Engineer: How does a binder grip an exposed strand edge, which needs backbone hydrogen bonds, while covering greasy side chains on one side and satisfying polar ones on the other? That is the problem at this site on the ribosomal subunit interface protein from Bacteroidota.

The target sequence is: MTIQLNTDKSLTIHQEYEDKIQTQITEALSRFNDLITRLEVHLSDENGNKDGLDDKRCLLEARISGKEPIAVTNLGNTYDLAITGALTKLKSKLDTIAGKLKTH

The starting minibinder, 89 residues long, is: GKPILLTIVNPIKEDEVSVTYSLFEDLKPIKITRIKIKTKDLEEINRIQNKAQRKYEGVPADEAMKGQMEDVKKALKEKGYEFEVEDLN

Modelled complex:
């Protein structure tokens, strides 16, 4: 599986945080390595949100061999929370797909 | 197990964008290479790398890393970008 993480122009990822994000995503999705062919991760700041609550966005788009792509979005107060929530949503959808494959 | 390639496009300075390729095997990074590009145009670097990633969809991650990096370096040279490559192993 190949994973691409894209940021918007308002986000700089410090080196220490880059390593943490790499580990977090890889650990979360490693068991789906045979299912996912390509993953896109989009991190953005909803800078139009004046109240500042849950203004970090993580979009995950997963390409699955022979199936329709899956996309999930999550908002959080930090990029860590946005990513964690998006990974949870994606894993839930992938578990459903993997469960169907095992029963057939 | 099978390797995983994780690539991060990061605007590390006002006029510098990095593309970091991390190849994982058994949840450990076994190869890390960074391309540092002198540019303010994050969106163009995103487009170049996203095109490379799409081209190598379904290719084993170690082969995909090599192919994506060669395609990105070629595109950067063709467009006249100043860049350097750094091995972080």
């Amino acid at each position: 599986m190949t994973i691409q993480l894209n940021t918007d122009k308002s986000l700089t990822i410090h080196q220490e945080y880059e390593d943490k994000i790499q580990t977090q995503i890889t650990e979360a999705l490693s068991r789906f390595n045979d299912l996912i062919t390509r993953l896109e991760v989009h991190l953005s700041d909803e800078n139009g949100n004046k109240d500042g609550l849950d203004d970090k966005r993580c979009l995950l788009e997963a390409r699955i061999s022979g199936k329709e792509p899956i996309a999930v979005t999550n908002l959080g107060n930090t990029y860590d929370l946005a990513i964690t929530g998006a990974l949870t949503k994606l894993k839930s959808k992938l578990d459903t797909i993997a469960g169907k494959l095992k029963t057939h | 197990g099978k390797p995983i390639l994780l690539t991060i496009v990061n605007p590390i300075k006002e006029d510098e964008v990095s593309v970091t390729y991390s190849l994982f095997e058994d949840l450990k990074p076994i190869k890390i290479t960074r391309i540092k590009i002198k540019t303010k145009d994050l969106e163009e670097i995103n487009r170049i790398q996203n095109k490379a990633q799409r081209k190598y969809e379904g290719v084993p991650a170690d082969e995909a890393m090599k192919g994506q990096m060669e395609d990105v370096k070629k595109a950067l040279k063709e467009k006249g970008y100043e860049f350097e490559v750094e091995d972080l192993n």

Analyst: The binder pairs its first strand with that edge and lays its first helix across the target's sheet. All structures here, and all verdicts on whether binding rises, falls or holds, are computed rather than measured. Each design makes one replacement in the running best and is compared with it.

Engineer: What does glycine in place of the binder's Leu27 do?

Analyst: The design ranks about the same, so leucine stays. This loop residue rests against the target's Thr26 and Glu27, whereas glycine makes no lasting contact. That packing appears dispensable.

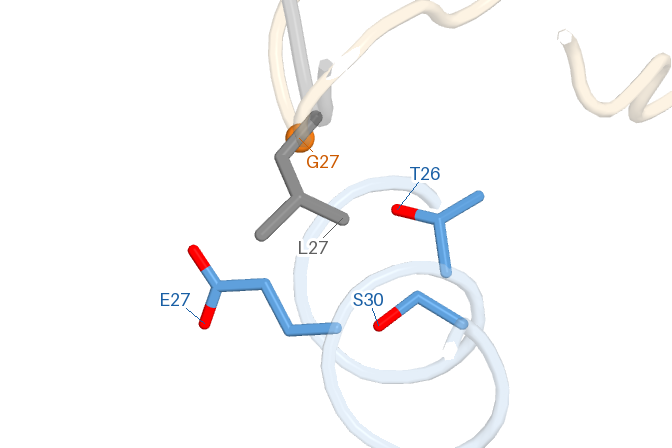
Glycine in place of Leu27 near target Thr26, Glu27 and Ser30, with the old side chain gray, the new residue orange and target residues blue. These views use one predicted model apiece and draw its polar contacts as dashes; only those that persist from model to model count as bonds in the text.

Engineer: And lysine in place of Ile8?

Analyst: It ranks far lower and is dropped. Ile8, on the first strand, nestles against target Leu5, Glu18 and Gln22. With lysine, no reliable bound arrangement emerges, so the cost of burying a charge there is only an inference.

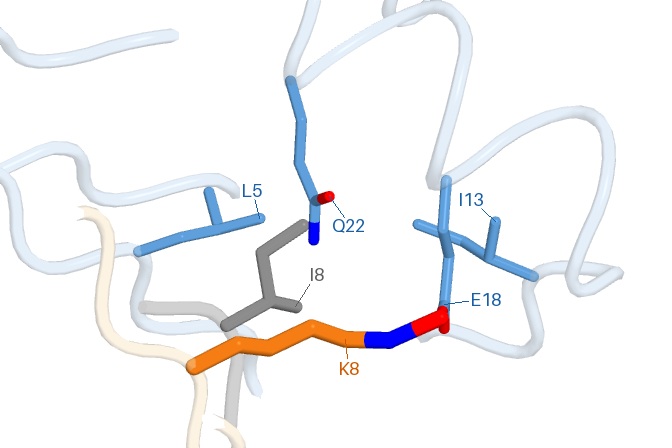
Lysine in place of Ile8, with target Leu5, Ile13, Glu18 and Gln22.

Engineer: What about arginine in place of Pro11?

Analyst: The ranking holds, and proline stays. Either residue hydrogen-bonds to target Thr12 through its own backbone, which may be why the side chain matters little at this end of the strand.

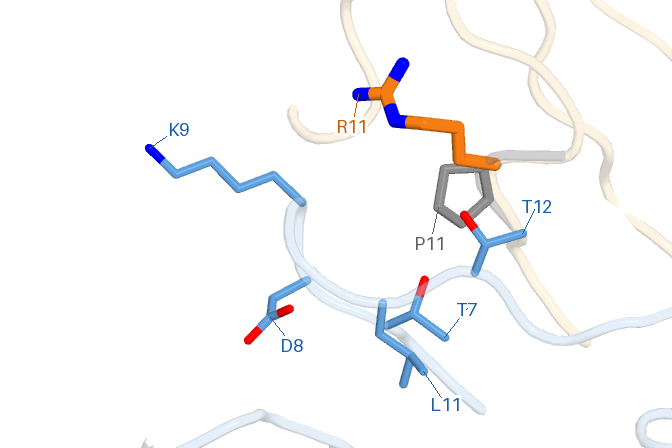
Arginine in place of Pro11, near target Asp8, Lys9 and Thr12.

Engineer: How does valine in place of Gln49 fare?

Analyst: It ranks lower, so glutamine remains. From the first helix, Gln49 lies against target Gln4 and hydrogen-bonds to it, while valine only grazes it. The binder's Asn50 and Gln53 also lose hydrogen bonds, suggesting that the short, branched side chain unsettles this polar face.

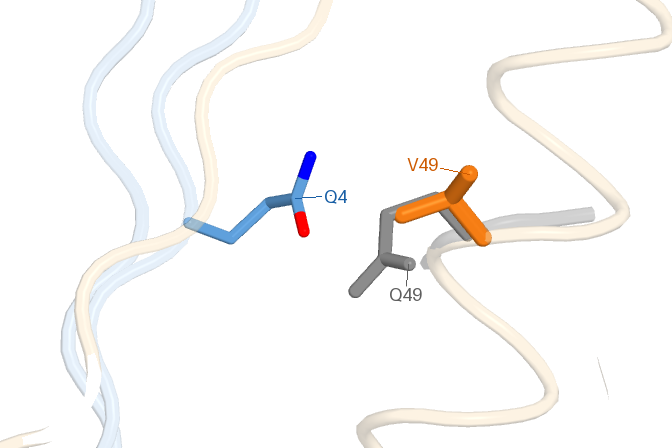
Valine in place of Gln49, beside target Gln4.

Engineer: And glycine in place of Arg34?

Analyst: That design ranks about level and is not kept. The third strand loses its salt bridge to target Glu18, so that charge pair seems to add little.

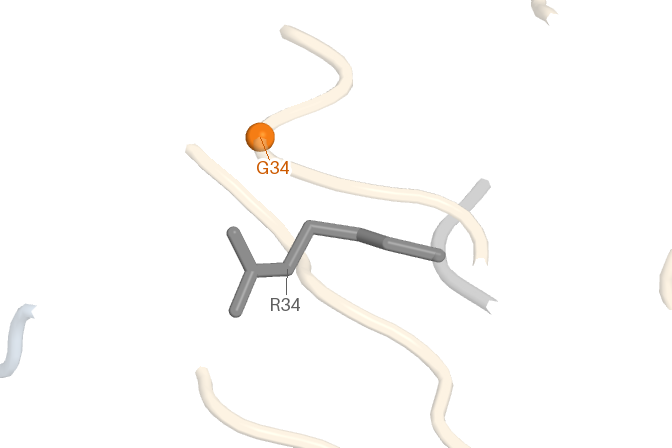
Glycine in place of Arg34, with the earlier binder overlaid on the new pose.

Engineer: What happens with isoleucine in place of Val9?

Analyst: The rank is essentially unchanged, and valine stays. Both use their backbone to bond with target Leu5 and Thr7, and both have the branched, nonpolar shape that suits a strand.

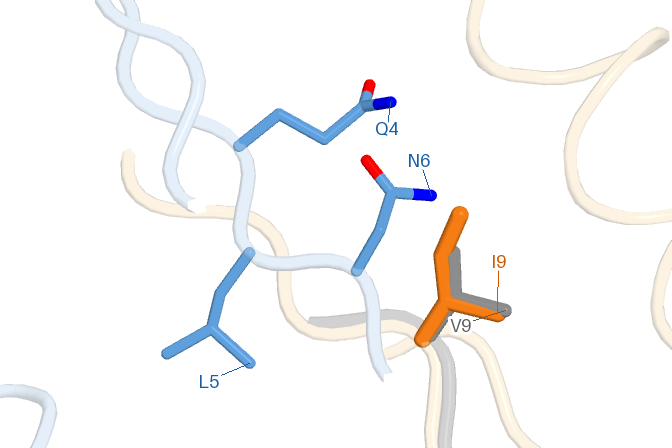
Isoleucine in place of Val9, with target Gln4, Leu5 and Asn6.

Engineer: What about glutamine in place of Asn50?

Analyst: It ranks higher and becomes the running best. This helix position trades a hydrogen bond to target Asn6 for one to target Glu40. The extra methylene plausibly lets the amide reach a better partner, although the binder's Val9 and Gln49 each give up a hydrogen bond.

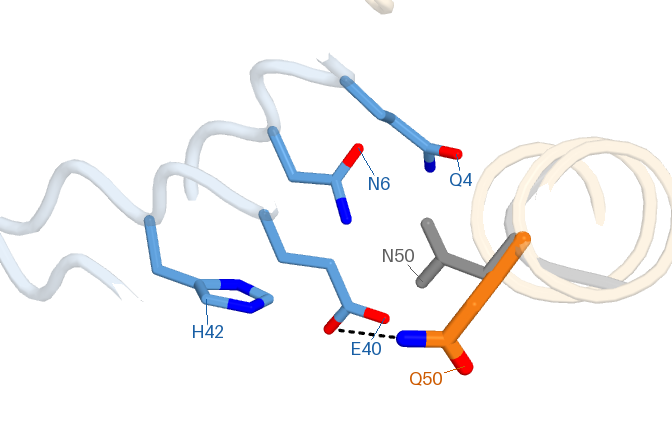
Glutamine in place of Asn50, with target Gln4, Asn6, Glu40 and His42.

Engineer: And glutamine in place of Asn46?

Analyst: This design ranks higher, so Gln46 joins Gln50 in the running best. Asparagine simply leans on target Asn6. Glutamine keeps that contact and hydrogen-bonds to the backbone of target Thr7, while its own backbone bonds to target Gln4. The longer amide probably anchors the helix better.

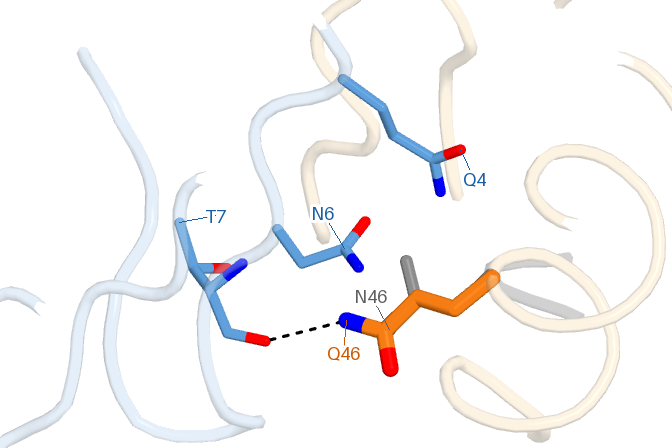
Glutamine in place of Asn46, with target Gln4, Asn6 and Thr7.

Engineer: How does leucine in place of Lys79 fare?

Analyst: It ranks far lower, and lysine is retained. Neither residue, on the second helix, keeps in touch with the target. Some packing rearranges elsewhere, but the contacts do not explain the drop.

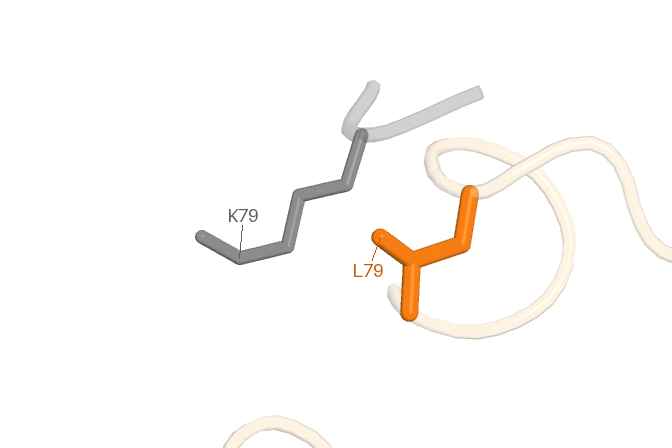
Leucine in place of Lys79, with the earlier binder overlaid on the new pose.

Engineer: What does isoleucine in place of Leu6 do?

Analyst: The design ranks higher and is the new running best. Both side chains sit against target Ile3, Gln22 and Ile25, and the binder's Asn10 now bonds to target Glu18. Isoleucine's preference for strands may help, though the local contacts reveal no cause.

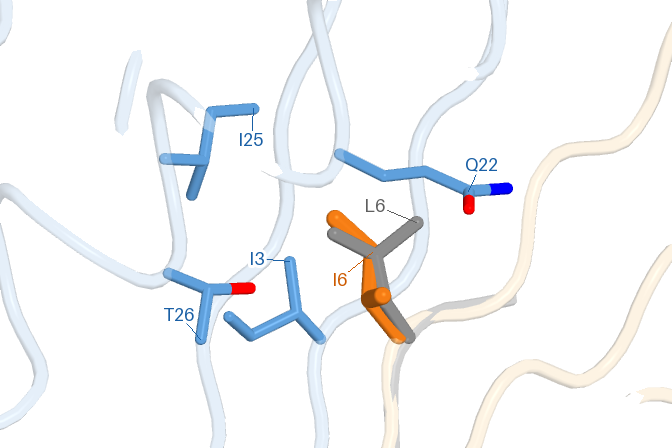
Isoleucine in place of Leu6, with target Ile3, Gln22, Ile25 and Thr26.

Engineer: And glutamine in place of Glu57?

Analyst: It ranks about the same, so glutamate stays. This loop position keeps its hydrogen bond to target Thr37, loses touch with target Arg63, and swaps a salt bridge with target Arg38 for a hydrogen bond. A neutral polar partner appears sufficient.

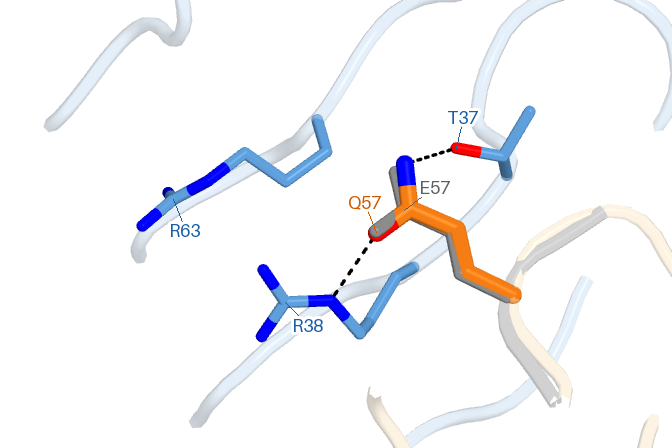
Glutamine in place of Glu57, with target Thr37, Arg38 and Arg63.

Engineer: What about methionine in place of Gln46?

Analyst: That ranks far lower, and Gln46 remains. Methionine preserves the contacts with target Gln4 and Asn6 but has no amide to bond with the backbone of target Thr7. Taken with the asparagine result, this suggests the position needs both reach and polarity.

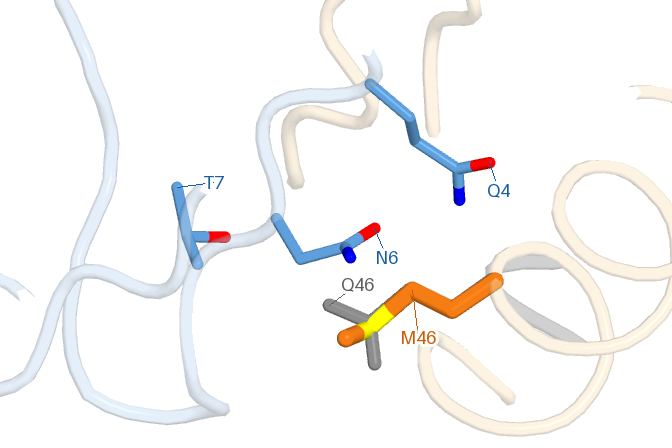
Methionine in place of Gln46, with target Gln4, Asn6 and Thr7.

Engineer: What happens with proline in place of Leu5?

Analyst: The design ranks far lower and is discarded. The binder's Leu5 pairs backbone to backbone with target Met1 and Ile3 and touches target Thr2. Proline keeps only the Met1 pairing, and the binder shifts position. Its missing backbone NH likely disrupts the joined sheet.

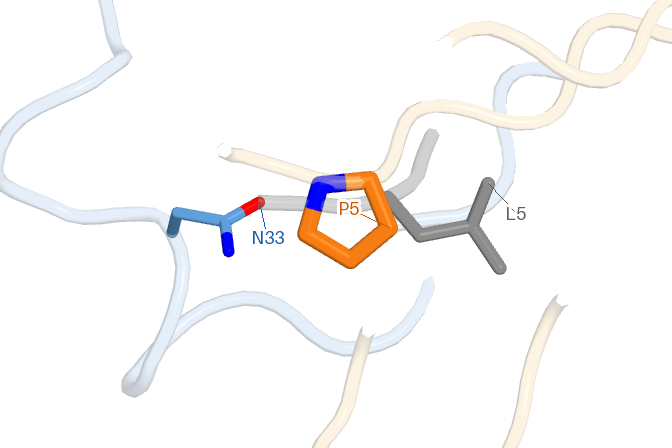
Proline in place of the binder's Leu5, with target Asn33.

Engineer: And lysine in place of Arg54?

Analyst: The rank barely moves, so arginine stays. Lysine still rests on target Arg38 from the first helix, but sheds both a close like-charge approach to it and a salt bridge with target Glu40. Those changes may cancel.

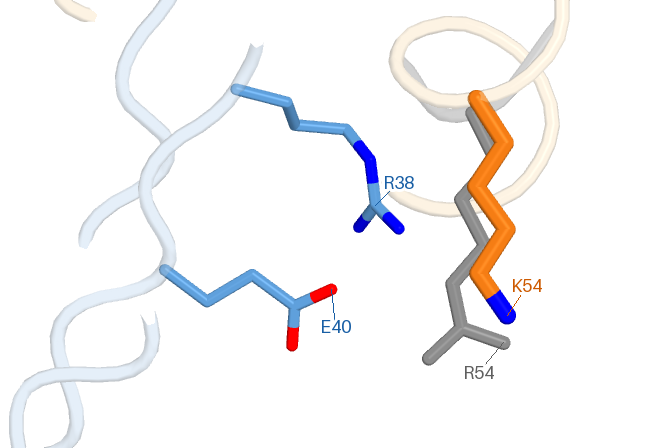
Lysine in place of Arg54, with target Arg38 and Glu40.

Engineer: How does threonine in place of Val9 fare?

Analyst: It ranks lower, and valine is kept. Backbone pairing with target Leu5 survives, but the binder's Pro3, Asn10 and Gln46 lose hydrogen bonds. Since threonine resembles valine in shape and isoleucine is tolerated, the polar hydroxyl is the likely cost.

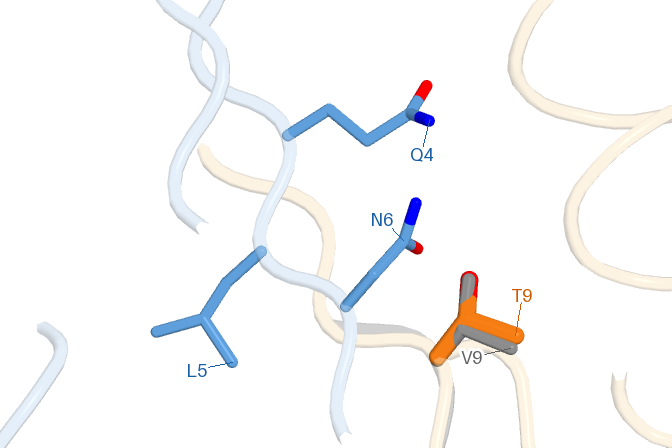
Threonine in place of Val9, with target Gln4, Leu5 and Asn6.

Engineer: What about asparagine in place of Ile8?

Analyst: This design ranks far lower, so isoleucine stays. Asparagine still touches target Leu5 and Glu18, even hydrogen-bonding to the latter, but loses target Gln22. The binder's neighboring Ile6 and Asn10 lose packing too. As with lysine, a polar group seems a poor substitute for hydrophobic bulk.

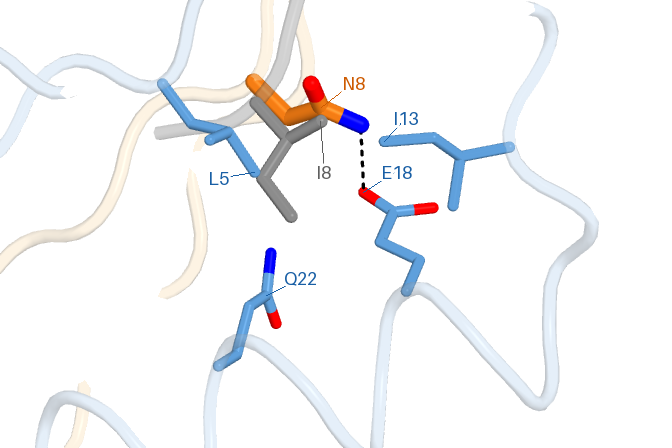
Asparagine in place of Ile8, with target Leu5, Ile13, Glu18 and Gln22.

Engineer: Which design is best overall?

Analyst: The one combining Ile6, Gln46 and Gln50. It ranks far higher than the start, and its interface is predicted with confidence.

Its sequence is: GKPILITIVNPIKEDEVSVTYSLFEDLKPIKITRIKIKTKDLEEIQRIQQKAQRKYEGVPADEAMKGQMEDVKKALKEKGYEFEVEDLN

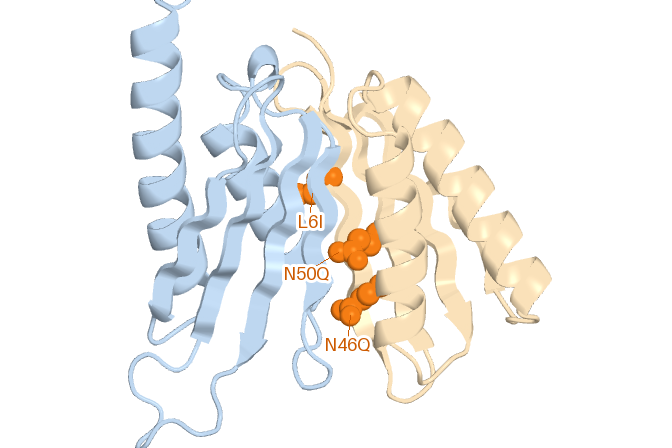
The whole final complex, with the target pale blue, the binder pale orange and side chains that differ from the start as orange spheres.

Engineer: So what does this target want from a binder?

Analyst: The predictions favor a strand whose backbone at binder positions 5, 7 and 9 pairs with target Met1, Ile3 and Leu5. They favor branched, nonpolar side chains along it: isoleucine at 6 and 8, and valine or isoleucine at 9. On the binder's first helix they favor glutamine at 46, 49 and 50, long and polar enough to meet the target's Thr7 backbone, Gln4 and Glu40, respectively.

Binder positions 11, 27, 34, 54 and 57 each tolerate the one replacement tried, even where a salt bridge disappears. The predictions argue against proline at 5, polar residues at 8 or 9, and nonpolar ones at 46 or 49. They also disfavor leucine at 79, even though that position makes no steady contact with the target.